# Nanobody mutations at a helical face of a hemerythrin-like protein

A methionine, its flexible nonpolar side chain flanked by charged neighbours, marks a mostly helical site on the hemerythrin-like iron-binding protein of Fusibacter.

Target sequence: MIWDESLAVGNEIIDHQHQQLFSIATQLETLFEAYSETDDNYDEIIRILIKLHLYTMKHFEAEEKILEAVDFPGLAMHKKEHQRFILFLERIKVEAIETDRYQTLLDLLAYVVNWIMSHVKGTDSAYVPYLPCEVKL

Starting nanobody: EVQLVESGGGLVQPGGSLRLSCAASGFTFDDSYTSWVRQAPGKGLEWVSYIIDDGGGTNYADSVKGRFTISRDNSKNTLYLQMNSLRAEDTASYYCARIEDDEDLTEVWGQGTLVTVSS

Co-folded model of the target and the binder:
Amino acid sequence: MIWDESLAVGNEIIDHQHQQLFSIATQLETLFEAYSETDDNYDEIIRILIKLHLYTMKHFEAEEKILEAVDFPGLAMHKKEHQRFILFLERIKVEAIETDRYQTLLDLLAYVVNWIMSHVKGTDSAYVPYLPCEVKL
Amino acid sequence: EVQLVESGGGLVQPGGSLRLSCAASGFTFDDSYTSWVRQAPGKGLEWVSYIIDDGGGTNYADSVKGRFTISRDNSKNTLYLQMNSLRAEDTASYYCARIEDDEDLTEVWGQGTLVTVSS
Repeated sequence: MIWDESLAVGNEIIDHQHQQLFSIATQLETLFEAYSETDDNYDEIIRILIKLHLYTMKHFEAEEKILEAVDFPGLAMHKKEHQRFILFLERIKVEAIETDRYQTLLDLLAYVVNWIMSHVKGTDSAYVPYLPCEVKL
Repeated sequence: EVQLVESGGGLVQPGGSLRLSCAASGFTFDDSYTSWVRQAPGKGLEWVSYIIDDGGGTNYADSVKGRFTISRDNSKNTLYLQMNSLRAEDTASYYCARIEDDEDLTEVWGQGTLVTVSS
């Protein structure tokens, strides 16, 4: 999925981190397109999943701190959505990747792309009115 | 330059204990997220554990829950993995990993430390 300025929430830290999440998703897509039964890229895929896991935790903590500072009333539910995505990443089974790698990667990419888009476009839009506004002409 | 160096690996009997260290340089753990990852000989990478900056959350792979404890000491800029009740299937090279929030999302990995659990 390509970043579109209409996805911006108006906070420089959050918008930067959202773009970085899109970049990680693109790295996964690139590895999937390069997938070959004779070219074992399993360790590369796992490294990108670890990158996604670590960066997502960084982003969720930063986002949640910003939302807490503005007293966003939906923070508890927002944290639950974050926790579900982290749990998904933690439950990716090494056995499934080893035995049905193509389908597991396809499902992972689809889930990650859909989650990021739904979260950024839908869920995160709810807090936009609570963020401090800096207007540049 | 950001660097991670693991240490504390070795040979241990089943049921034994071992503590791994991950020493960081070029950054501080105060604002960092670091994970332990392992790779058994001839197998793929497996996530083990992570800890978040404020100490608000730790989590573990199901295979190590209740046996392994992740911790850190910000004054020593060091991450630890306490491994208890070790099993043969815990034999692996253990790595710590971090992601830099730079333009390239640079991955920083240590060289790994080998843990062998054998009777």

All structures and binding effects here are computed, and none has been tested experimentally. Numbering is sequential along each chain, without an antibody scheme. Each mutant is made from and compared with the baseline, the best design so far.

## Y to T at position 33, I to Y at 99, E to K at 107

Predicted affinity falls sharply, and the baseline stays. Originally, Y33 (CDR1) hydrogen-bonds to target E61, while in CDR3, I99 rests against target K51 and L54, and E107 pairs with R47 and K51. The mutant cannot be placed reliably, so repulsion of its new lysine is only a possibility.

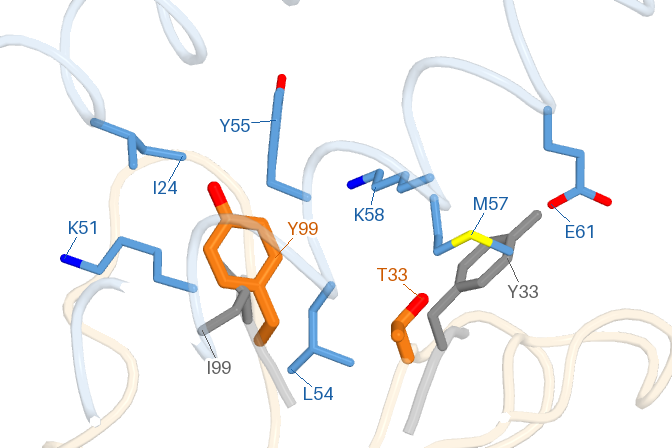
Y to T at position 33 and I to Y at 99 near target L54 and E61, with old side chains gray, new ones orange and target residues blue. Each close-up shows one of several predicted models, with close polar atoms joined by dashes; the text counts only contacts that most of the models share.

## G to T at position 57

This CDR2 mutation is expected to enhance affinity and is carried forward. Glycine makes no lasting contact, whereas threonine lies against target M57, plausibly covering some of its nonpolar surface.

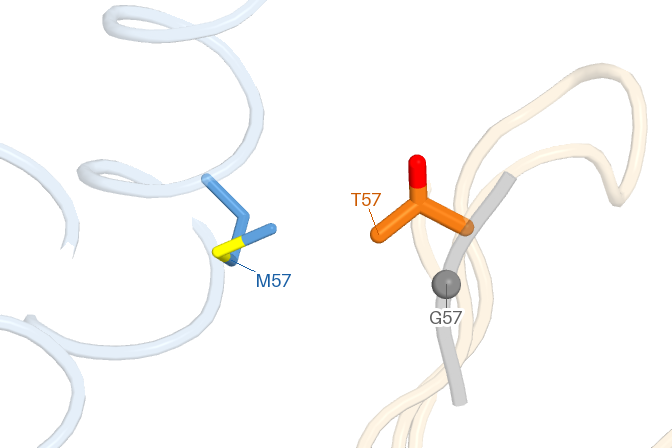
G to T at position 57 beside target M57.

## D to A at position 101

Predicted affinity is essentially unchanged, and aspartate stays. In CDR3, it hydrogen-bonds to target H16, Q20 and Y55, whereas alanine only grazes K58. Those bonds may barely repay the cost of removing water from the carboxylate.

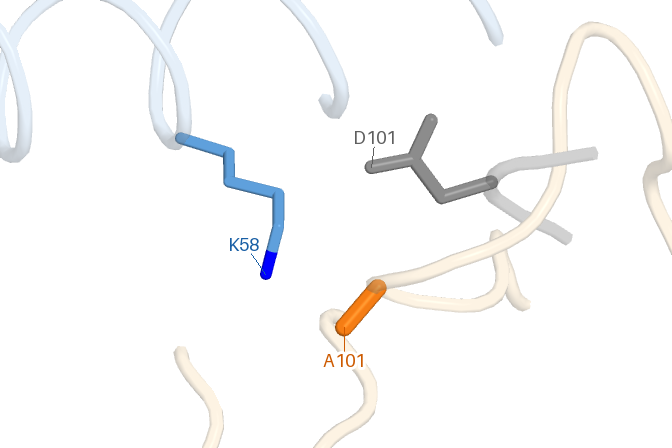
D to A at position 101 near target K58, with the old binder overlaid on the new pose.

## D to S at position 53, N to R at 59, E to L at 107

The modelled interaction gets stronger, and all three mutations are kept. In CDR2, S53 replaces a negative charge near target E61 with a hydrogen bond, while R59 forms a salt bridge with target E90 and reaches I86. L107 gives up salt bridges to target R47 and K51 but still lies against both and adds I50. No mutation can be credited individually.

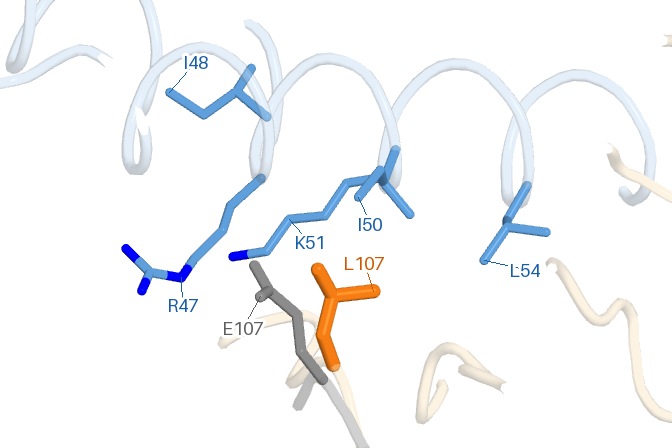
E to L at position 107 among target R47, I50 and K51.

## D to G at position 101, E to P at 103, D to F at 104

These CDR3 mutations are predicted to destabilize the complex and are dropped. G101 loses the aspartate's hydrogen bonds and its salt bridge to target K58, and F104 loses a backbone bond to target Q27, although P103 gains one to Q20. Glycine and proline may also alter the loop's preferred shape.

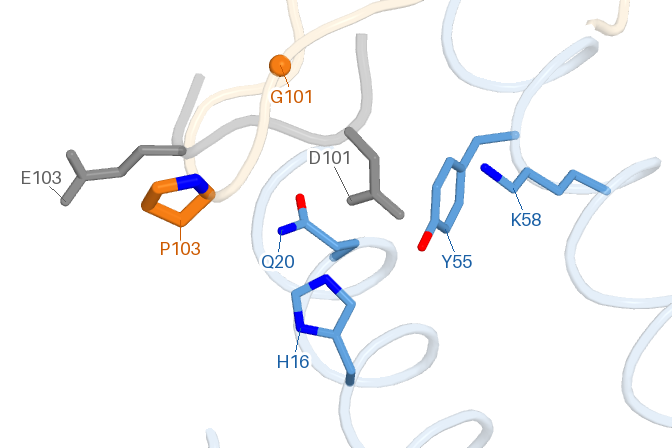
D to G at position 101 and E to P at 103 near target Q20 and K58.

## L to N at position 105

The modelled interaction holds steady, so the baseline keeps its CDR3 leucine. Asparagine exchanges packing against target Q20 and Y55 for hydrogen bonds to S23 and Q27, apparently an even trade.

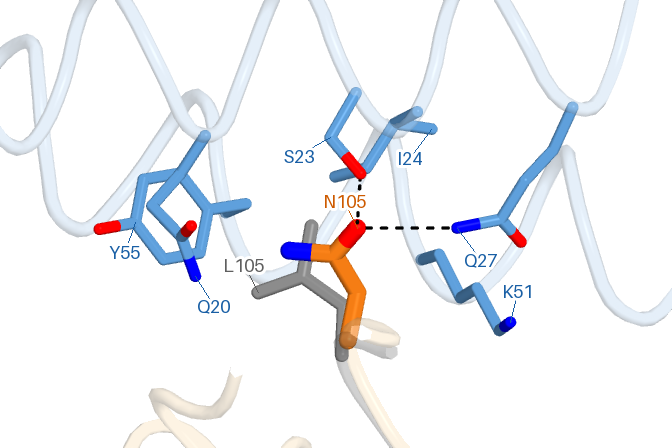
L to N at position 105 near target S23, I24 and Q27.

## I to M at position 52, S to A at 53, A to R at 97

A large loss of affinity is predicted, and the mutant is discarded. In CDR2, residue 52 shifts from target M57 to E61, and A53 lacks the hydroxyl that bonded to E61. R97 (CDR3) meets target I50, possibly putting a charge in unfavorably nonpolar surroundings.

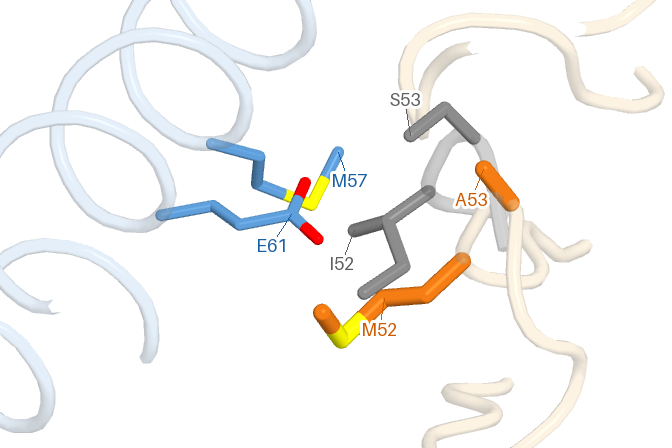
I to M at position 52 and S to A at 53 beside target M57 and E61.

## Y to F at position 50

Predicted affinity stays about level, and CDR2 keeps its tyrosine. Phenylalanine loses a hydrogen bond to target H53 and contact with I50 but still covers H53, L54 and M57, suggesting that the hydroxyl is dispensable.

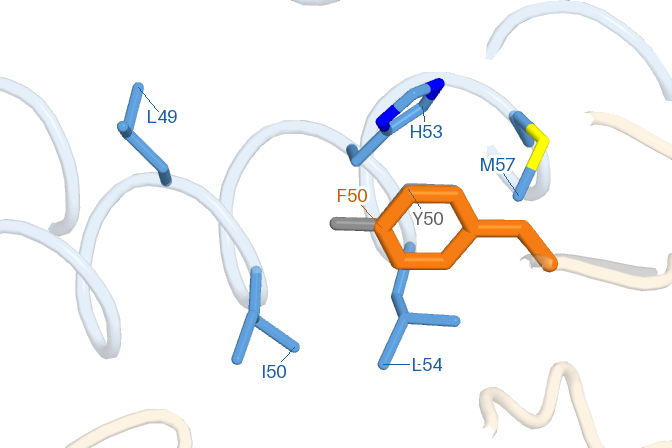
Y to F at position 50 against target H53, L54 and M57.

## Y to H at position 33, D to S at 101, L to D at 105

This combination is expected to reduce affinity and is set aside. H33 still bonds to target E61 but leaves L54 and M57, and S101 makes no stable contact. D105 gains a salt bridge to target K51 while leaving Q20 and Y55. Lost packing may outweigh the polar gains.

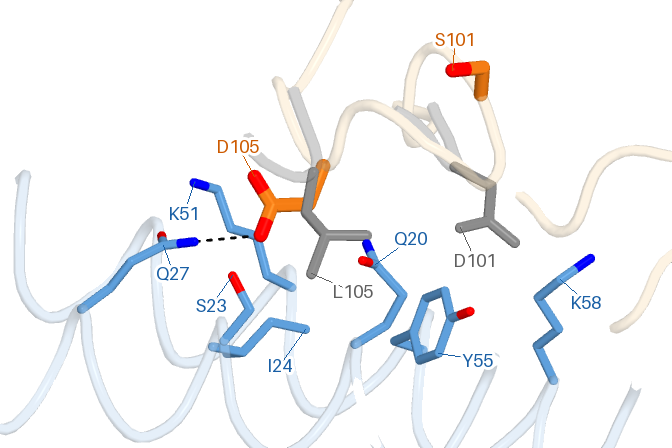
D to S at position 101 and L to D at 105 near target Q27, K51 and K58.

## Y to K at position 33, D to Y at 101, E to R at 103, L to R at 105

The modelled interaction gets much weaker, leaving the baseline in place. No reliable binding geometry emerges, so the new contacts are unknown. Added positive charge plausibly suits a face bearing target K51 and K58 poorly.

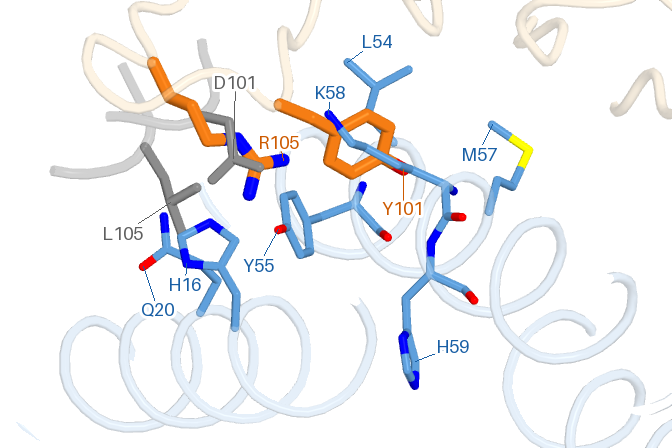
D to Y at position 101 and L to R at 105, overlaid on the baseline's pose near target Q20, Y55 and K58.

## T to S at position 34, R to N at 59, L to F at 105

Predicted affinity decreases steeply, and nothing is kept. Residue 34 (CDR1) remains marginal to the interface, while N59 loses the salt bridge to target E90. F105 touches more of the target, but its bulk may displace CDR3, where D101 loses target H16 and D102 loses its bond to target Q20.

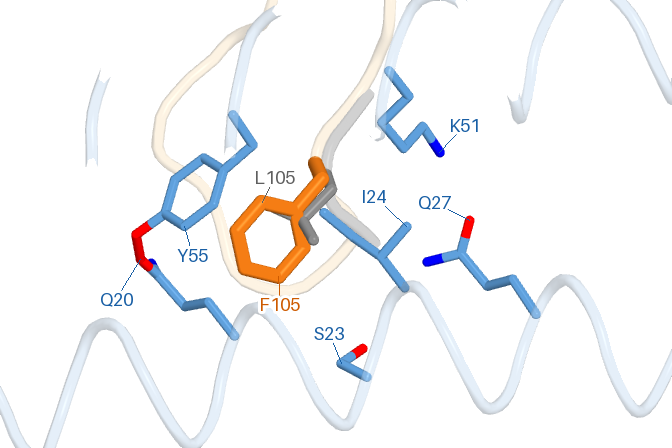
L to F at position 105 against target I24, K51 and Y55.

## T to F at position 34, I to S at 52, D to N at 104, L to N at 105

Together these mutations are predicted to stabilize the complex, and they enter the baseline. N105 hydrogen-bonds to target S23 and Q27, and the backbones of binder E103 and N104 add bonds to S23 and K51, respectively. F34 only brushes target L54, and S52 largely withdraws from target M57. Since N105 alone is neutral, the gain probably needs at least one companion mutation.

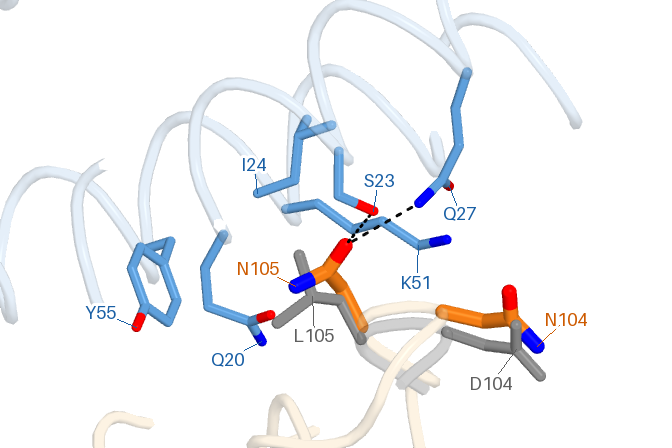
D to N at position 104 and L to N at 105 near target S23, Q27 and K51.

## S to L at position 52

Predicted affinity decreases, so serine stays. Leucine reaches target M57 and E61, but binder T57 loses its contact with the methionine. The two binder side chains may compete for the same space.

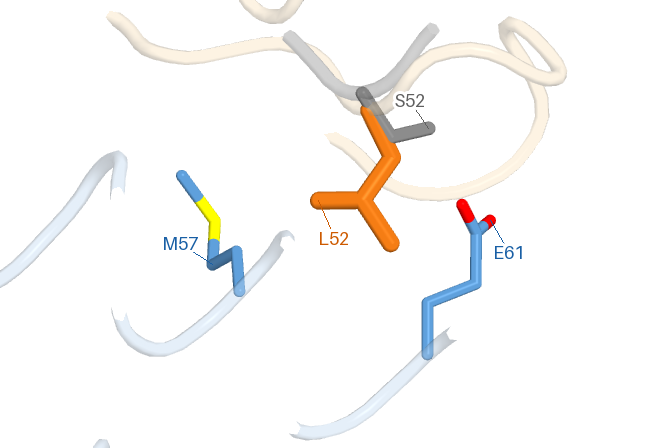
S to L at position 52 beside target M57 and E61.

## Y to N at position 33, S to F at 52, E to S at 103

The modelled interaction weakens, and the baseline stands. N33 bonds to the backbone of target L54 but gives up tyrosine's contacts with M57, K58 and E61. F52 takes over from binder T57 at the methionine, while S103 preserves the backbone bond to target S23. Either of the first two mutations could explain the loss.

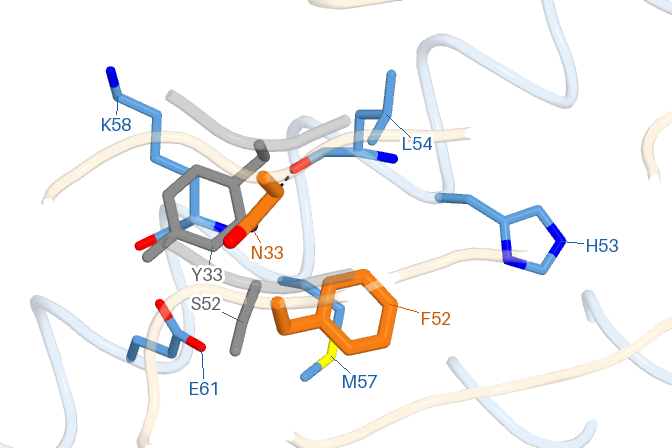
Y to N at position 33 and S to F at 52 near target L54, M57 and E61.

## Y to L at position 50, T to P at 57, N to F at 105, L to Y at 107

This mutant is expected to reduce affinity greatly and is rejected. L50, P57 and Y107 all remain against the target. F105, however, loses asparagine's hydrogen bonds, and the neighbouring backbone bonds to target S23, Q27 and K51 vanish, a plausible source of the penalty.

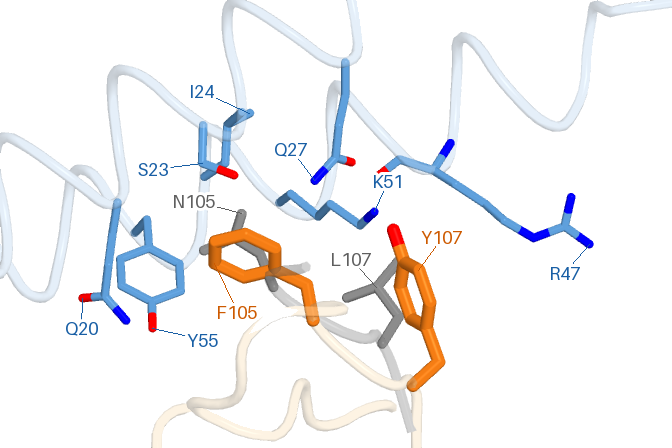
N to F at position 105 and L to Y at 107 near target Q27, R47 and K51.

## F to W at position 34, S to Y at 52, I to V at 99, D to N at 102

Marked destabilization is predicted, and the baseline is retained. Y52 replaces binder T57 against target M57, while W34, V99 and N102 keep their predecessors' contacts. The contacts do not explain so large a loss.

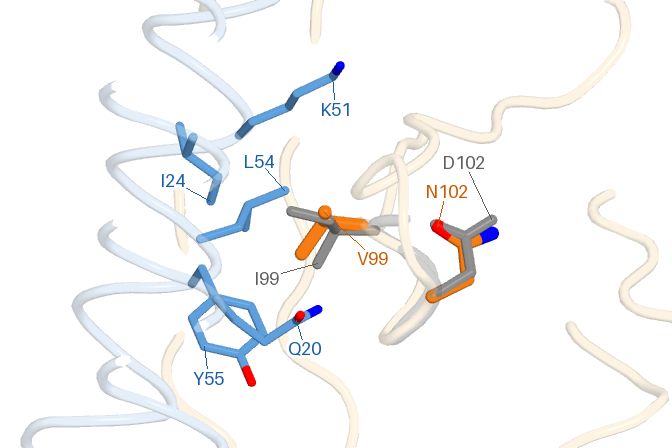
I to V at position 99 and D to N at 102 near target Q20, L54 and Y55.

## Y to I at position 50, S to D at 53, L to I at 107

Predicted affinity hardly moves, so these mutations are not adopted. Binder I50 covers target H53, L54 and M57, and I107 keeps leucine's partners. D53 restores a negative charge near target E61, a cost that seems either small or offset.

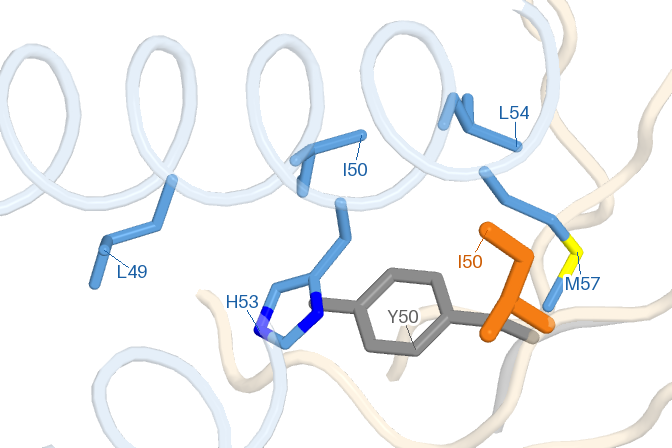
Y to I at position 50 against target H53, L54 and M57.

## The final design and what the predictions favor

The best design is the mutant that introduces F34, S52, N104 and N105, carrying S53, T57, R59 and L107 from earlier baselines. Its predicted affinity is far higher than that of the starting nanobody.

Final sequence: EVQLVESGGGLVQPGGSLRLSCAASGFTFDDSYFSWVRQAPGKGLEWVSYISSDGGTTRYADSVKGRFTISRDNSKNTLYLQMNSLRAEDTASYYCARIEDDENNTLVWGQGTLVTVSS

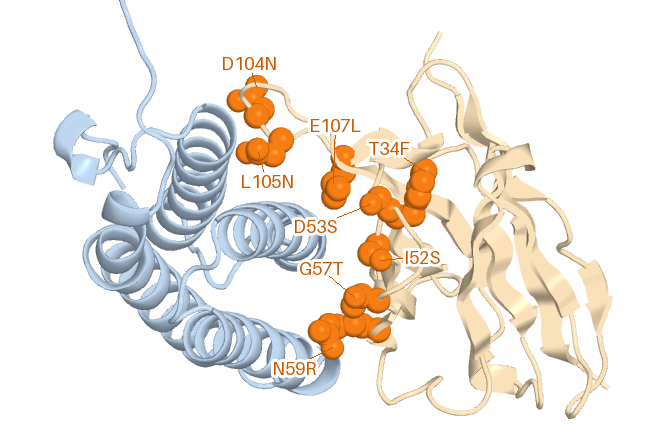
The final complex, with the target pale blue, the binder pale orange and side chains that differ from the start as orange spheres.

The predictions favor nonpolar coverage of target I50, L54 and M57. The binder supplies it through Y33, which also bonds to target E61, T57, I99, an aromatic or branched residue at 50 and an aliphatic one at 107. Framework V37, L45 and W109 extend this surface, though they remain untested.

Around that core, the favored designs place arginine at 59 opposite target E90, and asparagine at 105 within a CDR3 whose backbone bonds to target Q20, S23, Q27 and K51. Some hydrogen bonds appear expendable, as the single mutations at 50 and 101 show.

The predictions disfavor replacing serine at 52 with a bulky residue. On the weaker evidence of combined mutations, they also argue against replacing Y33, placing phenylalanine at 105 or adding positive charge to CDR3.